# A nanobody against an OmpA-like domain

The starting design is a 125-residue nanobody that sits with CDR2 and CDR3 against an OmpA-like domain-containing protein from Alphaproteobacteria.

Target sequence: MCENVAFTVYFEWDKSDLTAAAHDLIASAANKAQRCTITLATVTGYTDKSGSKRYNVGLSKRRAEIVRGELVSRGVNGGLITIDYKGESDPAVQTPDGAREPLNRRSAVFIQVR

Starting design: QVQLQESGGGLVQAGGSLRLSCTTSGFNVLDYVVSWFRQAPGEEREFVGAIVVILDRTYYADSVKGRFTISRDNAKNTFYLQMNSLKTEDTAVYYCAAVSLAFPRLYRSKAYSYWGQGTQVTVSS

In silico complex, binder last:
């Protein structure tokens, strides 16, 4: 049965590098989705509220781009992948401004299949 | 086949302590947030606290911070809510619930996919 794939990878403070766990998760998700026909994918980057809003827009973009790159390296057609980035907007956990929060340092991935 | 089951509820005097258990099966706890909610009669479900195992983090509502502690037993797929310094305002049905880390919305009960049946906690003065 072909089911859409959704997952989230998490980042260390002030980094957009993929951790080993993130690499493994992306590999597993890509393999699962490729058993079916991928029709679209979205990658949305986020930060916590540490740092400026302007800086965090850039960081969230880098977090989304590195995940897209890893999906492409694992055979997902890049033309099907849409990037979005939210900076520190739309946090998973509300925190005071300036706070570090690992749950907010993430890229959310949705892969639609048929 | 995801299952959550609460136990340990009961009657306790104000100032007392109680430990609730939530036994889980059918999902990998590293991929989920496991949370406690409570519901008093006529009210909506209220967030109590959450544990995110893969991040080694716990989260608590302000009304319970410092009094309640969430922990787990790695060997038994069981999560605990230790409730200390109980107040009559803590009287409610307590639920454990789970939501995928793909959609990490800790505080919104409507975001949670899986729920236990609830266990009654009554705090008398």
């Amino acid at each position: 049965m072909c089911e859409n794939v959704a997952f989230t990878v998490y980042f260390e403070w002030d980094k957009s590098d993929l951790t080993a766990a993130a690499h493994d998760l992306i590999a597993s998700a890509a393999n699962k989705a490729q058993r079916c026909t991928i029709t679209l994918a979205t990658v949305t980057g986020y930060t916590d509220k540490s740092g400026s809003k302007r800086y965090n827009v850039g960081l969230s973009k880098r977090r989304a781009e590195i995940v897209r790159g890893e999906l492409v390296s694992r055979g997902v057609n890049g033309g099907l992948i849409t990037i979005d980035y939210k900076g520190e907007s739309d946090p998973a956990v509300q925190t005071p401004d300036g706070a570090r929060e690992p749950l907010n340092r993430r890229s959310a991935v949705f892969i639609q299949v048929r | 086949q995801v299952q959550l089951q609460e136990s340990g509820g009961g009657l306790v005097q104000a100032g007392g302590s109680l430990r609730l258990s939530c036994t889980t099966s059918g999902f990998n706890v590293l991929d989920y947030v496991v949370s406690w909610f409570r519901q008093a009669p006529g009210e909506e479900r209220e967030f109590v606290g959450a544990i995110v195992v893969i991040l080694d983090r716990t989260y608590y509502a302000d009304s319970v911070k410092g009094r309640f502690t969430i922990s787990r037993d790695n060997a038994k797929n069981t999560f605990y809510l230790q409730m200390n310094s109980l107040k009559t305002e803590d009287t409610a049905v307590y639920y454990c619930a789970a939501v995928s880390l793909a959609f990490p919305r800790l505080y919104r009960s409507k975001a949670y996919s899986y729920w236990g049946q609830g266990t009654q906690v009554t705090v008398s003065s």

Every structure and binding outcome here is computed rather than measured. Numbering runs sequentially along each chain, with no antibody scheme.

CDR2 covers the start of a target helix: binder V52 and L55 lie against target L103, L55 and R57 against target P102, and R57 and Y59 engage the neighbouring target E101. In CDR3, binder L101, A102 and F103 follow the target strand from A6 to Y10, while binder P104, L106 and Y107 cover a patch formed by target A92, V93 and L103. Each variant is compared with the parent, the best design so far.

## The polar side, around target D90 and E101

R105->K changes a CDR3 arginine with no steady target contact. Under this edit, predicted affinity does not appreciably move. The lysine only grazes target D90, P91 and A92, so there is probably little at stake in this pose.

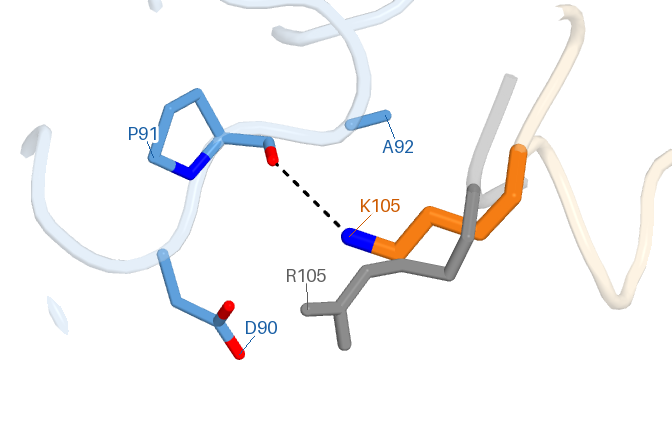
R105->K beside target D90, P91 and A92, with the old side chain gray, the new one orange and target residues blue. In every panel, a dashed line is a polar contact in that particular model; the text goes by what most predictions agree on, which may be fewer bonds.

R57->K replaces the CDR2 arginine that forms a salt bridge with target E101 and leans on P102. The edit leaves modelled binding about as it is, and is not kept. Lysine holds the proline contact and loses the bridge, which this parent apparently can spare.

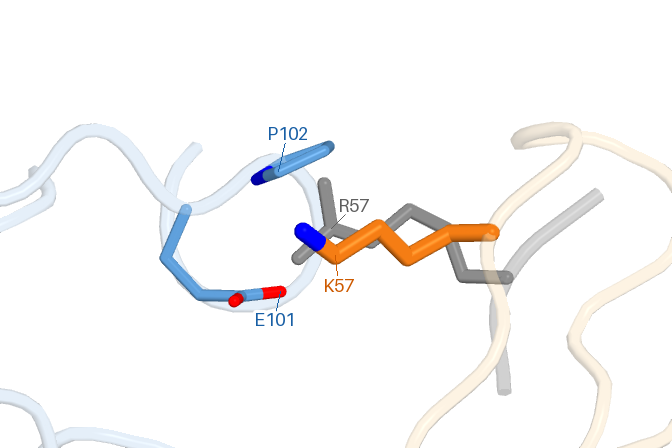
R57->K with target E101 and P102.

Binder Y59 rests against target E101 and hydrogen-bonds to it. Given Y59->H, the binder is predicted to bind worse. No reliable pose emerges, but the shorter histidine may fail to reach the carboxylate.

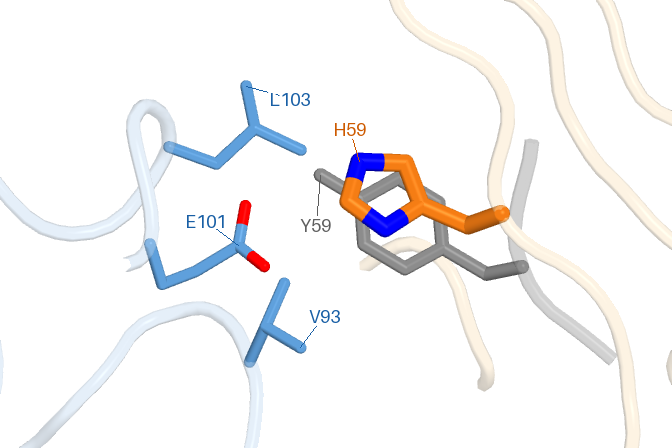
Y59->H with target V93, E101 and L103.

## The strand at target A6

S100->N alters a CDR3 serine that has no consistent partner on the target. Predicted affinity turns out much higher, and this variant becomes the parent. The asparagine lies against target A6 and hydrogen-bonds to its backbone, plausibly because an amide reaches where serine's hydroxyl cannot.

Contacts shift along the loop. Binder F103 gains target F110, binder R105 forms a salt bridge with target D90, and binder L106 makes a backbone-to-backbone hydrogen bond with target A92. In exchange, binder L101 loses its backbone bond to target Y10, and binder A102 and P104 leave target F7 and L103, respectively.

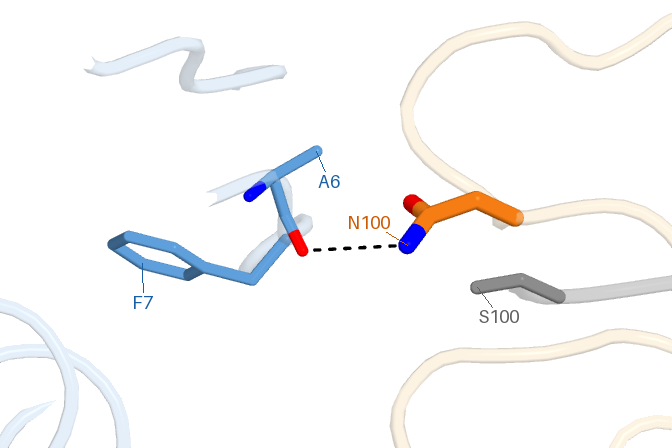
S100->N with target A6 and F7.

## The helix start and the adjoining loop

R57->K returns on the new parent, where the arginine still pairs with target E101 and touches P102. This time predicted affinity falls sharply. Lysine again keeps only the proline contact, so the local contacts do not explain the difference; the adjusted pose may depend more on the bridge.

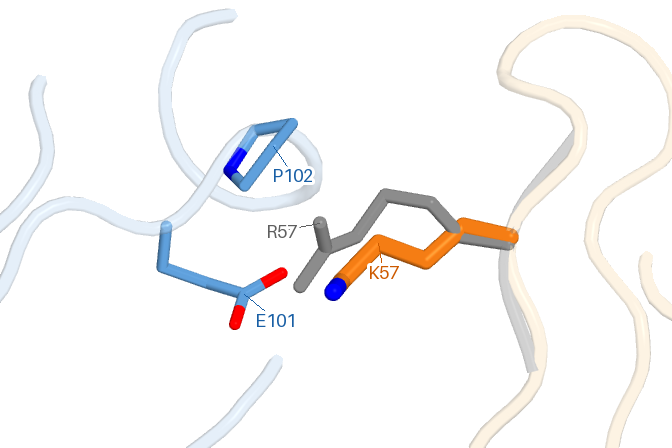
R57->K beside target E101 and P102.

I54->V + N100->P + L106->V changes three binder residues: I54 touches target Y10, N100 bonds to target A6, and L106 bonds to target A92 while covering V93 and L103. Together the edits greatly weaken modelled binding, and the complex cannot be placed with confidence. Proline removes the side-chain amide and both valines shorten nonpolar side chains, but their effects cannot be separated.

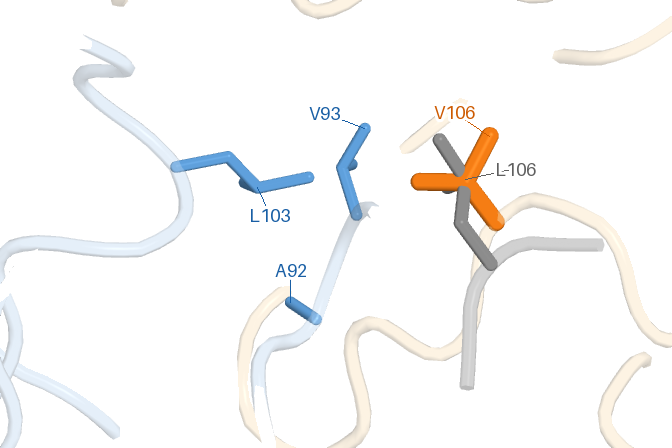
L106->V with target A92, V93 and L103.

Binder R105 now pairs with target D90, though it also lies near the like charge of target R106. With R105->W, the binder is expected to bind far worse. The pose is uncertain; the bridge is no longer possible, and a rigid indole may be too bulky beside this loop.

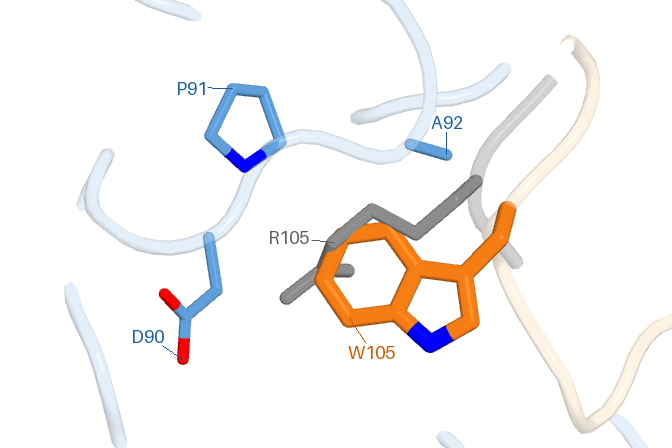
R105->W with target D90, P91 and A92.

V52->W enlarges the CDR2 valine resting on target L103. Computed affinity comes out far lower, with no dependable pose. The space that suits valine probably cannot hold tryptophan.

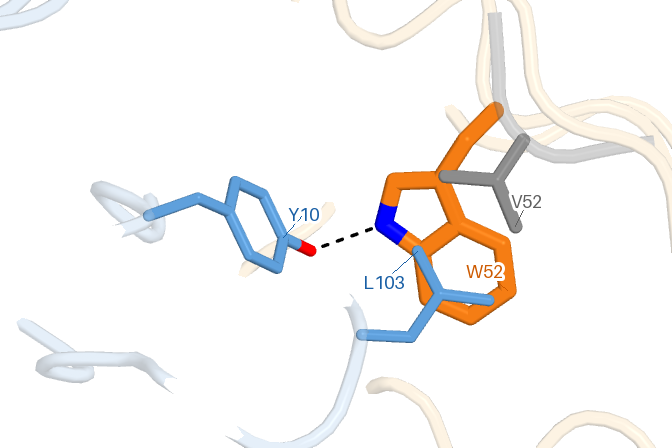
V52->W with target Y10 and L103.

R57->N puts a short, neutral amide in place of the arginine bridging to target E101. Predicted affinity drops steeply. Asparagine only brushes target E101 and P102, and binder N100 loses its bond to target A6. Binder I54 and Y59 also leave target Y10 and L103 as several starting contacts return, suggesting a slide back toward the original pose.

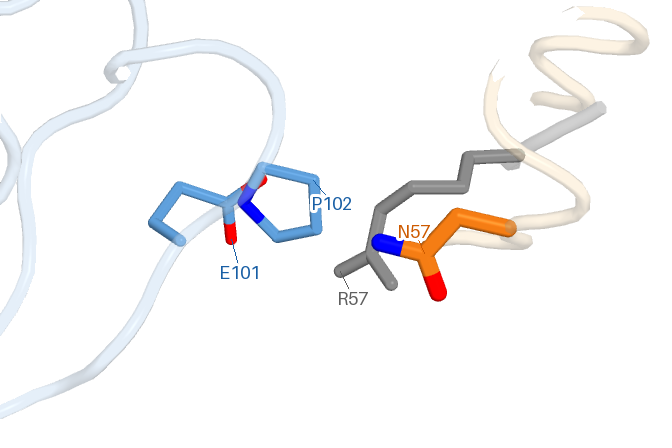
R57->N with target E101 and P102.

R57->Y offers the same two target residues an aromatic ring. Its modelled effect is to weaken binding greatly. Tyrosine lies on target P102 but cannot form the salt bridge, and binder N100 and F103 lose target A6 and F110. Arginine thus seems to help hold CDR3 in place from across the interface.

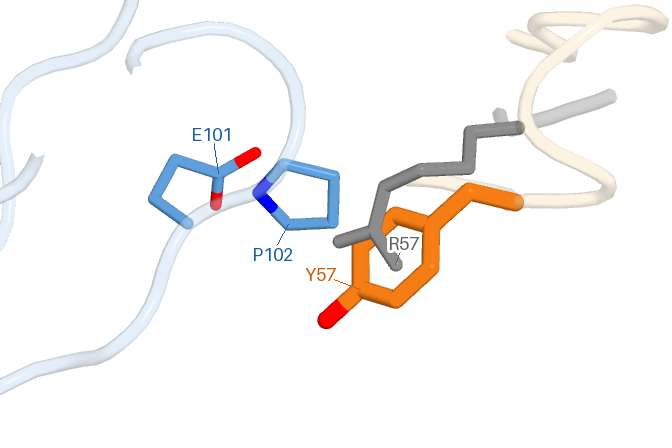
R57->Y with target E101 and P102.

## Along the strand from target A6 to Y10

N100->T removes the amide bonded to the target A6 backbone. Given this edit, the binder is predicted to bind far worse. Threonine finds no steady contact, binder L101 moves its backbone bond from target T8 back to Y10, and binder A102 shifts from target A6 to F7. Like serine, threonine is probably too short.

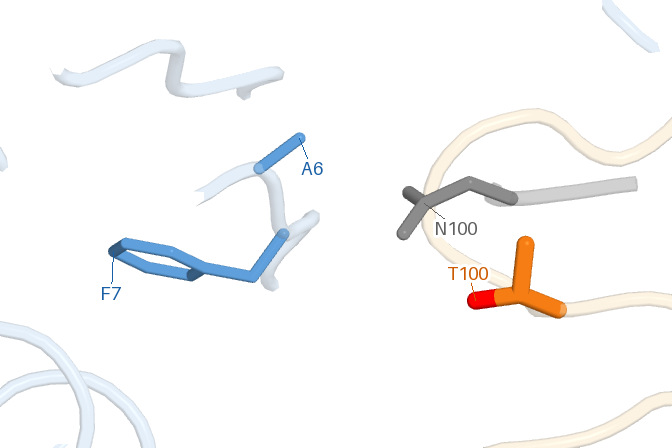
N100->T with target A6 and F7.

N100->I makes that same partner of target A6 nonpolar. Predicted affinity turns out much lower, and no convincing pose is found. Isoleucine's side chain cannot hydrogen-bond, which fits a need for both reach and polarity here.

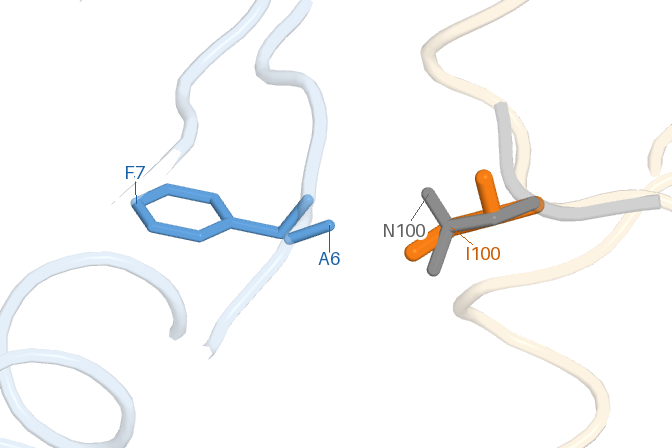
N100->I laid onto the parent's pose, with target A6 and F7.

L55->Q changes a CDR2 leucine nestled among target Y10, P102 and L103. Under this edit, modelled affinity moves far downward. The placement is unreliable, but burying an amide among these largely nonpolar groups would presumably be costly.

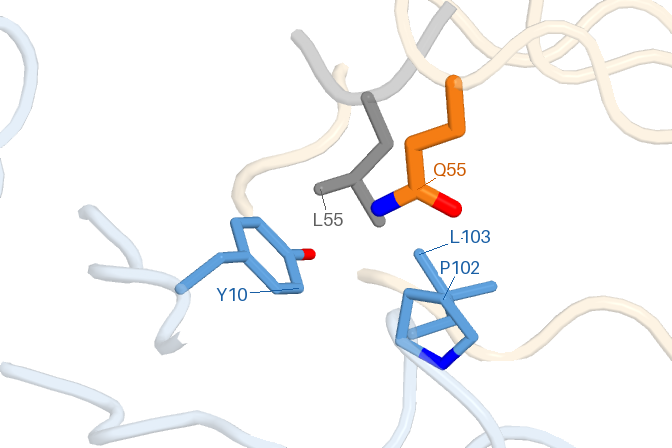
L55->Q with target Y10, P102 and L103.

A102->R replaces a binder alanine that touches target A6 and makes a backbone hydrogen bond with T8. The edit severely weakens predicted binding and leaves the pose unresolved. With the backbone so close to the strand, there may be no room for a long, charged side chain.

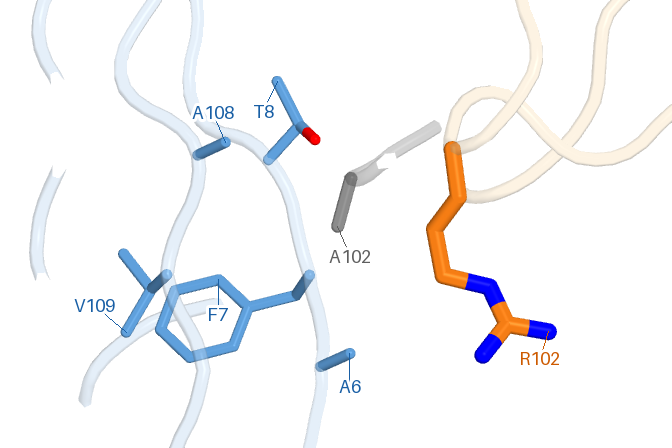
A102->R with target A6, F7, T8, A108 and V109.

## The nonpolar patch and its rim

Binder Y107 leans on target V93. Given Y107->L, the binder is expected to bind better, and the edit is carried forward. The leucine has no steady target contact, so the contacts do not explain the gain.

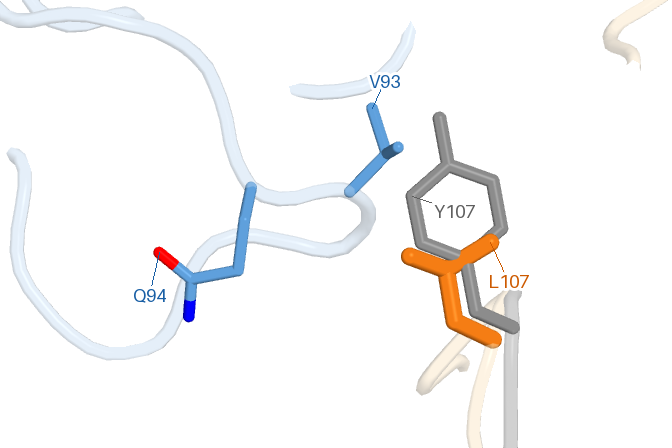
Y107->L with target V93 and Q94.

D31->N + L55->I + P104->L spans all three CDRs. Binder D31 grazes target A6, F7 and L25, binder L55 sits among target Y10, P102 and L103, and binder P104 touches target A92. Predicted affinity turns out higher, and this variant becomes the parent.

N31 settles on target F7, I55 keeps the leucine's partners, and L104 adds target L103, while binder L101 loses its backbone bond to target T8. Removing a charge beside a phenyl ring could help, as could the extra nonpolar contact, but no single edit can be credited.

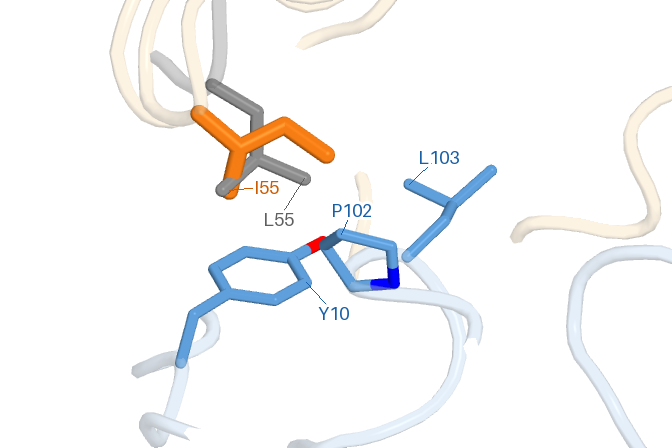
L55->I with target Y10, P102 and L103.

I55->V + Y59->L + F103->L trims three binder side chains. I55 contacts target Y10, P102 and L103; Y59 bonds to target E101 and touches L103; F103 covers target A6 and F110. Computed affinity falls a long way, with no trustworthy pose. Lost packing and the missing hydroxyl are both plausible causes.

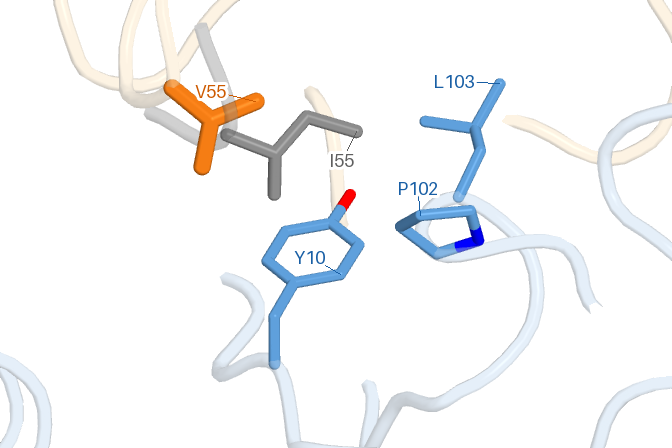
I55->V laid onto the parent's pose, with target Y10, P102 and L103.

R105->Q neutralizes a binder arginine that, in this parent, only skims target D90, P91 and A92. The edit leaves predicted binding essentially as it is, and the parent stays. Glutamine just brushes target A92, and with no salt bridge to lose, the charge seems dispensable.

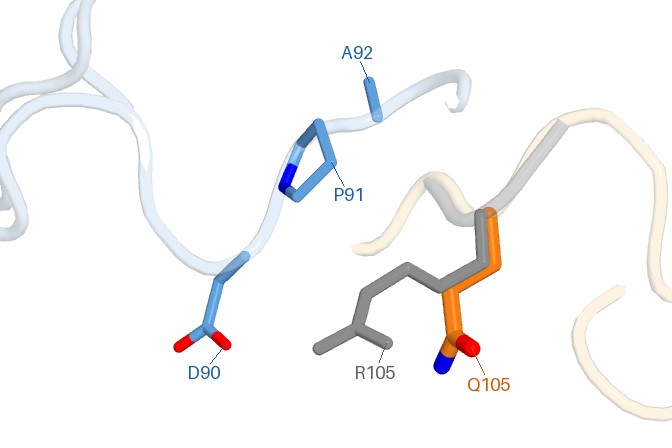
R105->Q with target D90, P91 and A92.

L104->V shortens the binder leucine spanning target A92 and L103. So edited, the binder is expected to bind about as well as before, and leucine is retained. Valine keeps only target A92, but binder L101 regains its backbone bond to target T8, which may offset the loss.

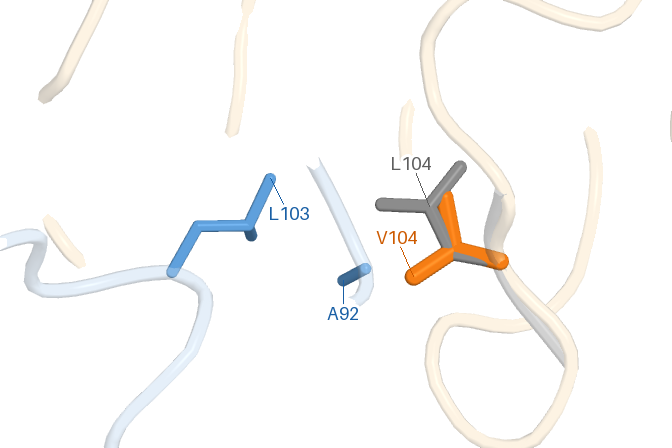
L104->V with target A92 and L103.

## The whole interface

The best design carries D31->N + L55->I + S100->N + P104->L + Y107->L. It is predicted to bind far better than the starting design, and its interface is modelled with confidence.

Final design: QVQLQESGGGLVQAGGSLRLSCTTSGFNVLNYVVSWFRQAPGEEREFVGAIVVIIDRTYYADSVKGRFTISRDNAKNTFYLQMNSLKTEDTAVYYCAAVNLAFLRLLRSKAYSYWGQGTQVTVSS

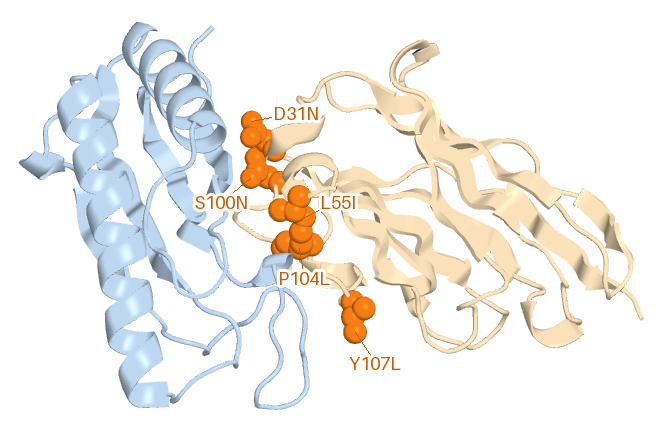
The final complex, with the target pale blue, the binder pale orange and side chains that differ from the start as orange spheres.

The predictions favor two polar anchors on the binder: asparagine at 100, reaching the target A6 backbone, and arginine at 57 with tyrosine at 59, holding target E101. Along the target strand, they favor a small residue at binder 102, whose backbone bonds to target T8, flanked by binder L101 on target Y10 and binder F103 on target A6 and F110.

The surface formed by target Y10, A92, V93, P102 and L103 is best covered, in these models, by medium aliphatic side chains at binder 52, 54, 55, 104 and 106, although 54 and 106 are never varied alone. Binder 104 accepts leucine or valine, 105 tolerates lysine or glutamine where it has no salt bridge, and 107 does better with leucine than tyrosine. The predictions disfavor tryptophan at 52 or 105, glutamine at 55, arginine at 102, and replacing any anchor residue once both anchors are in place.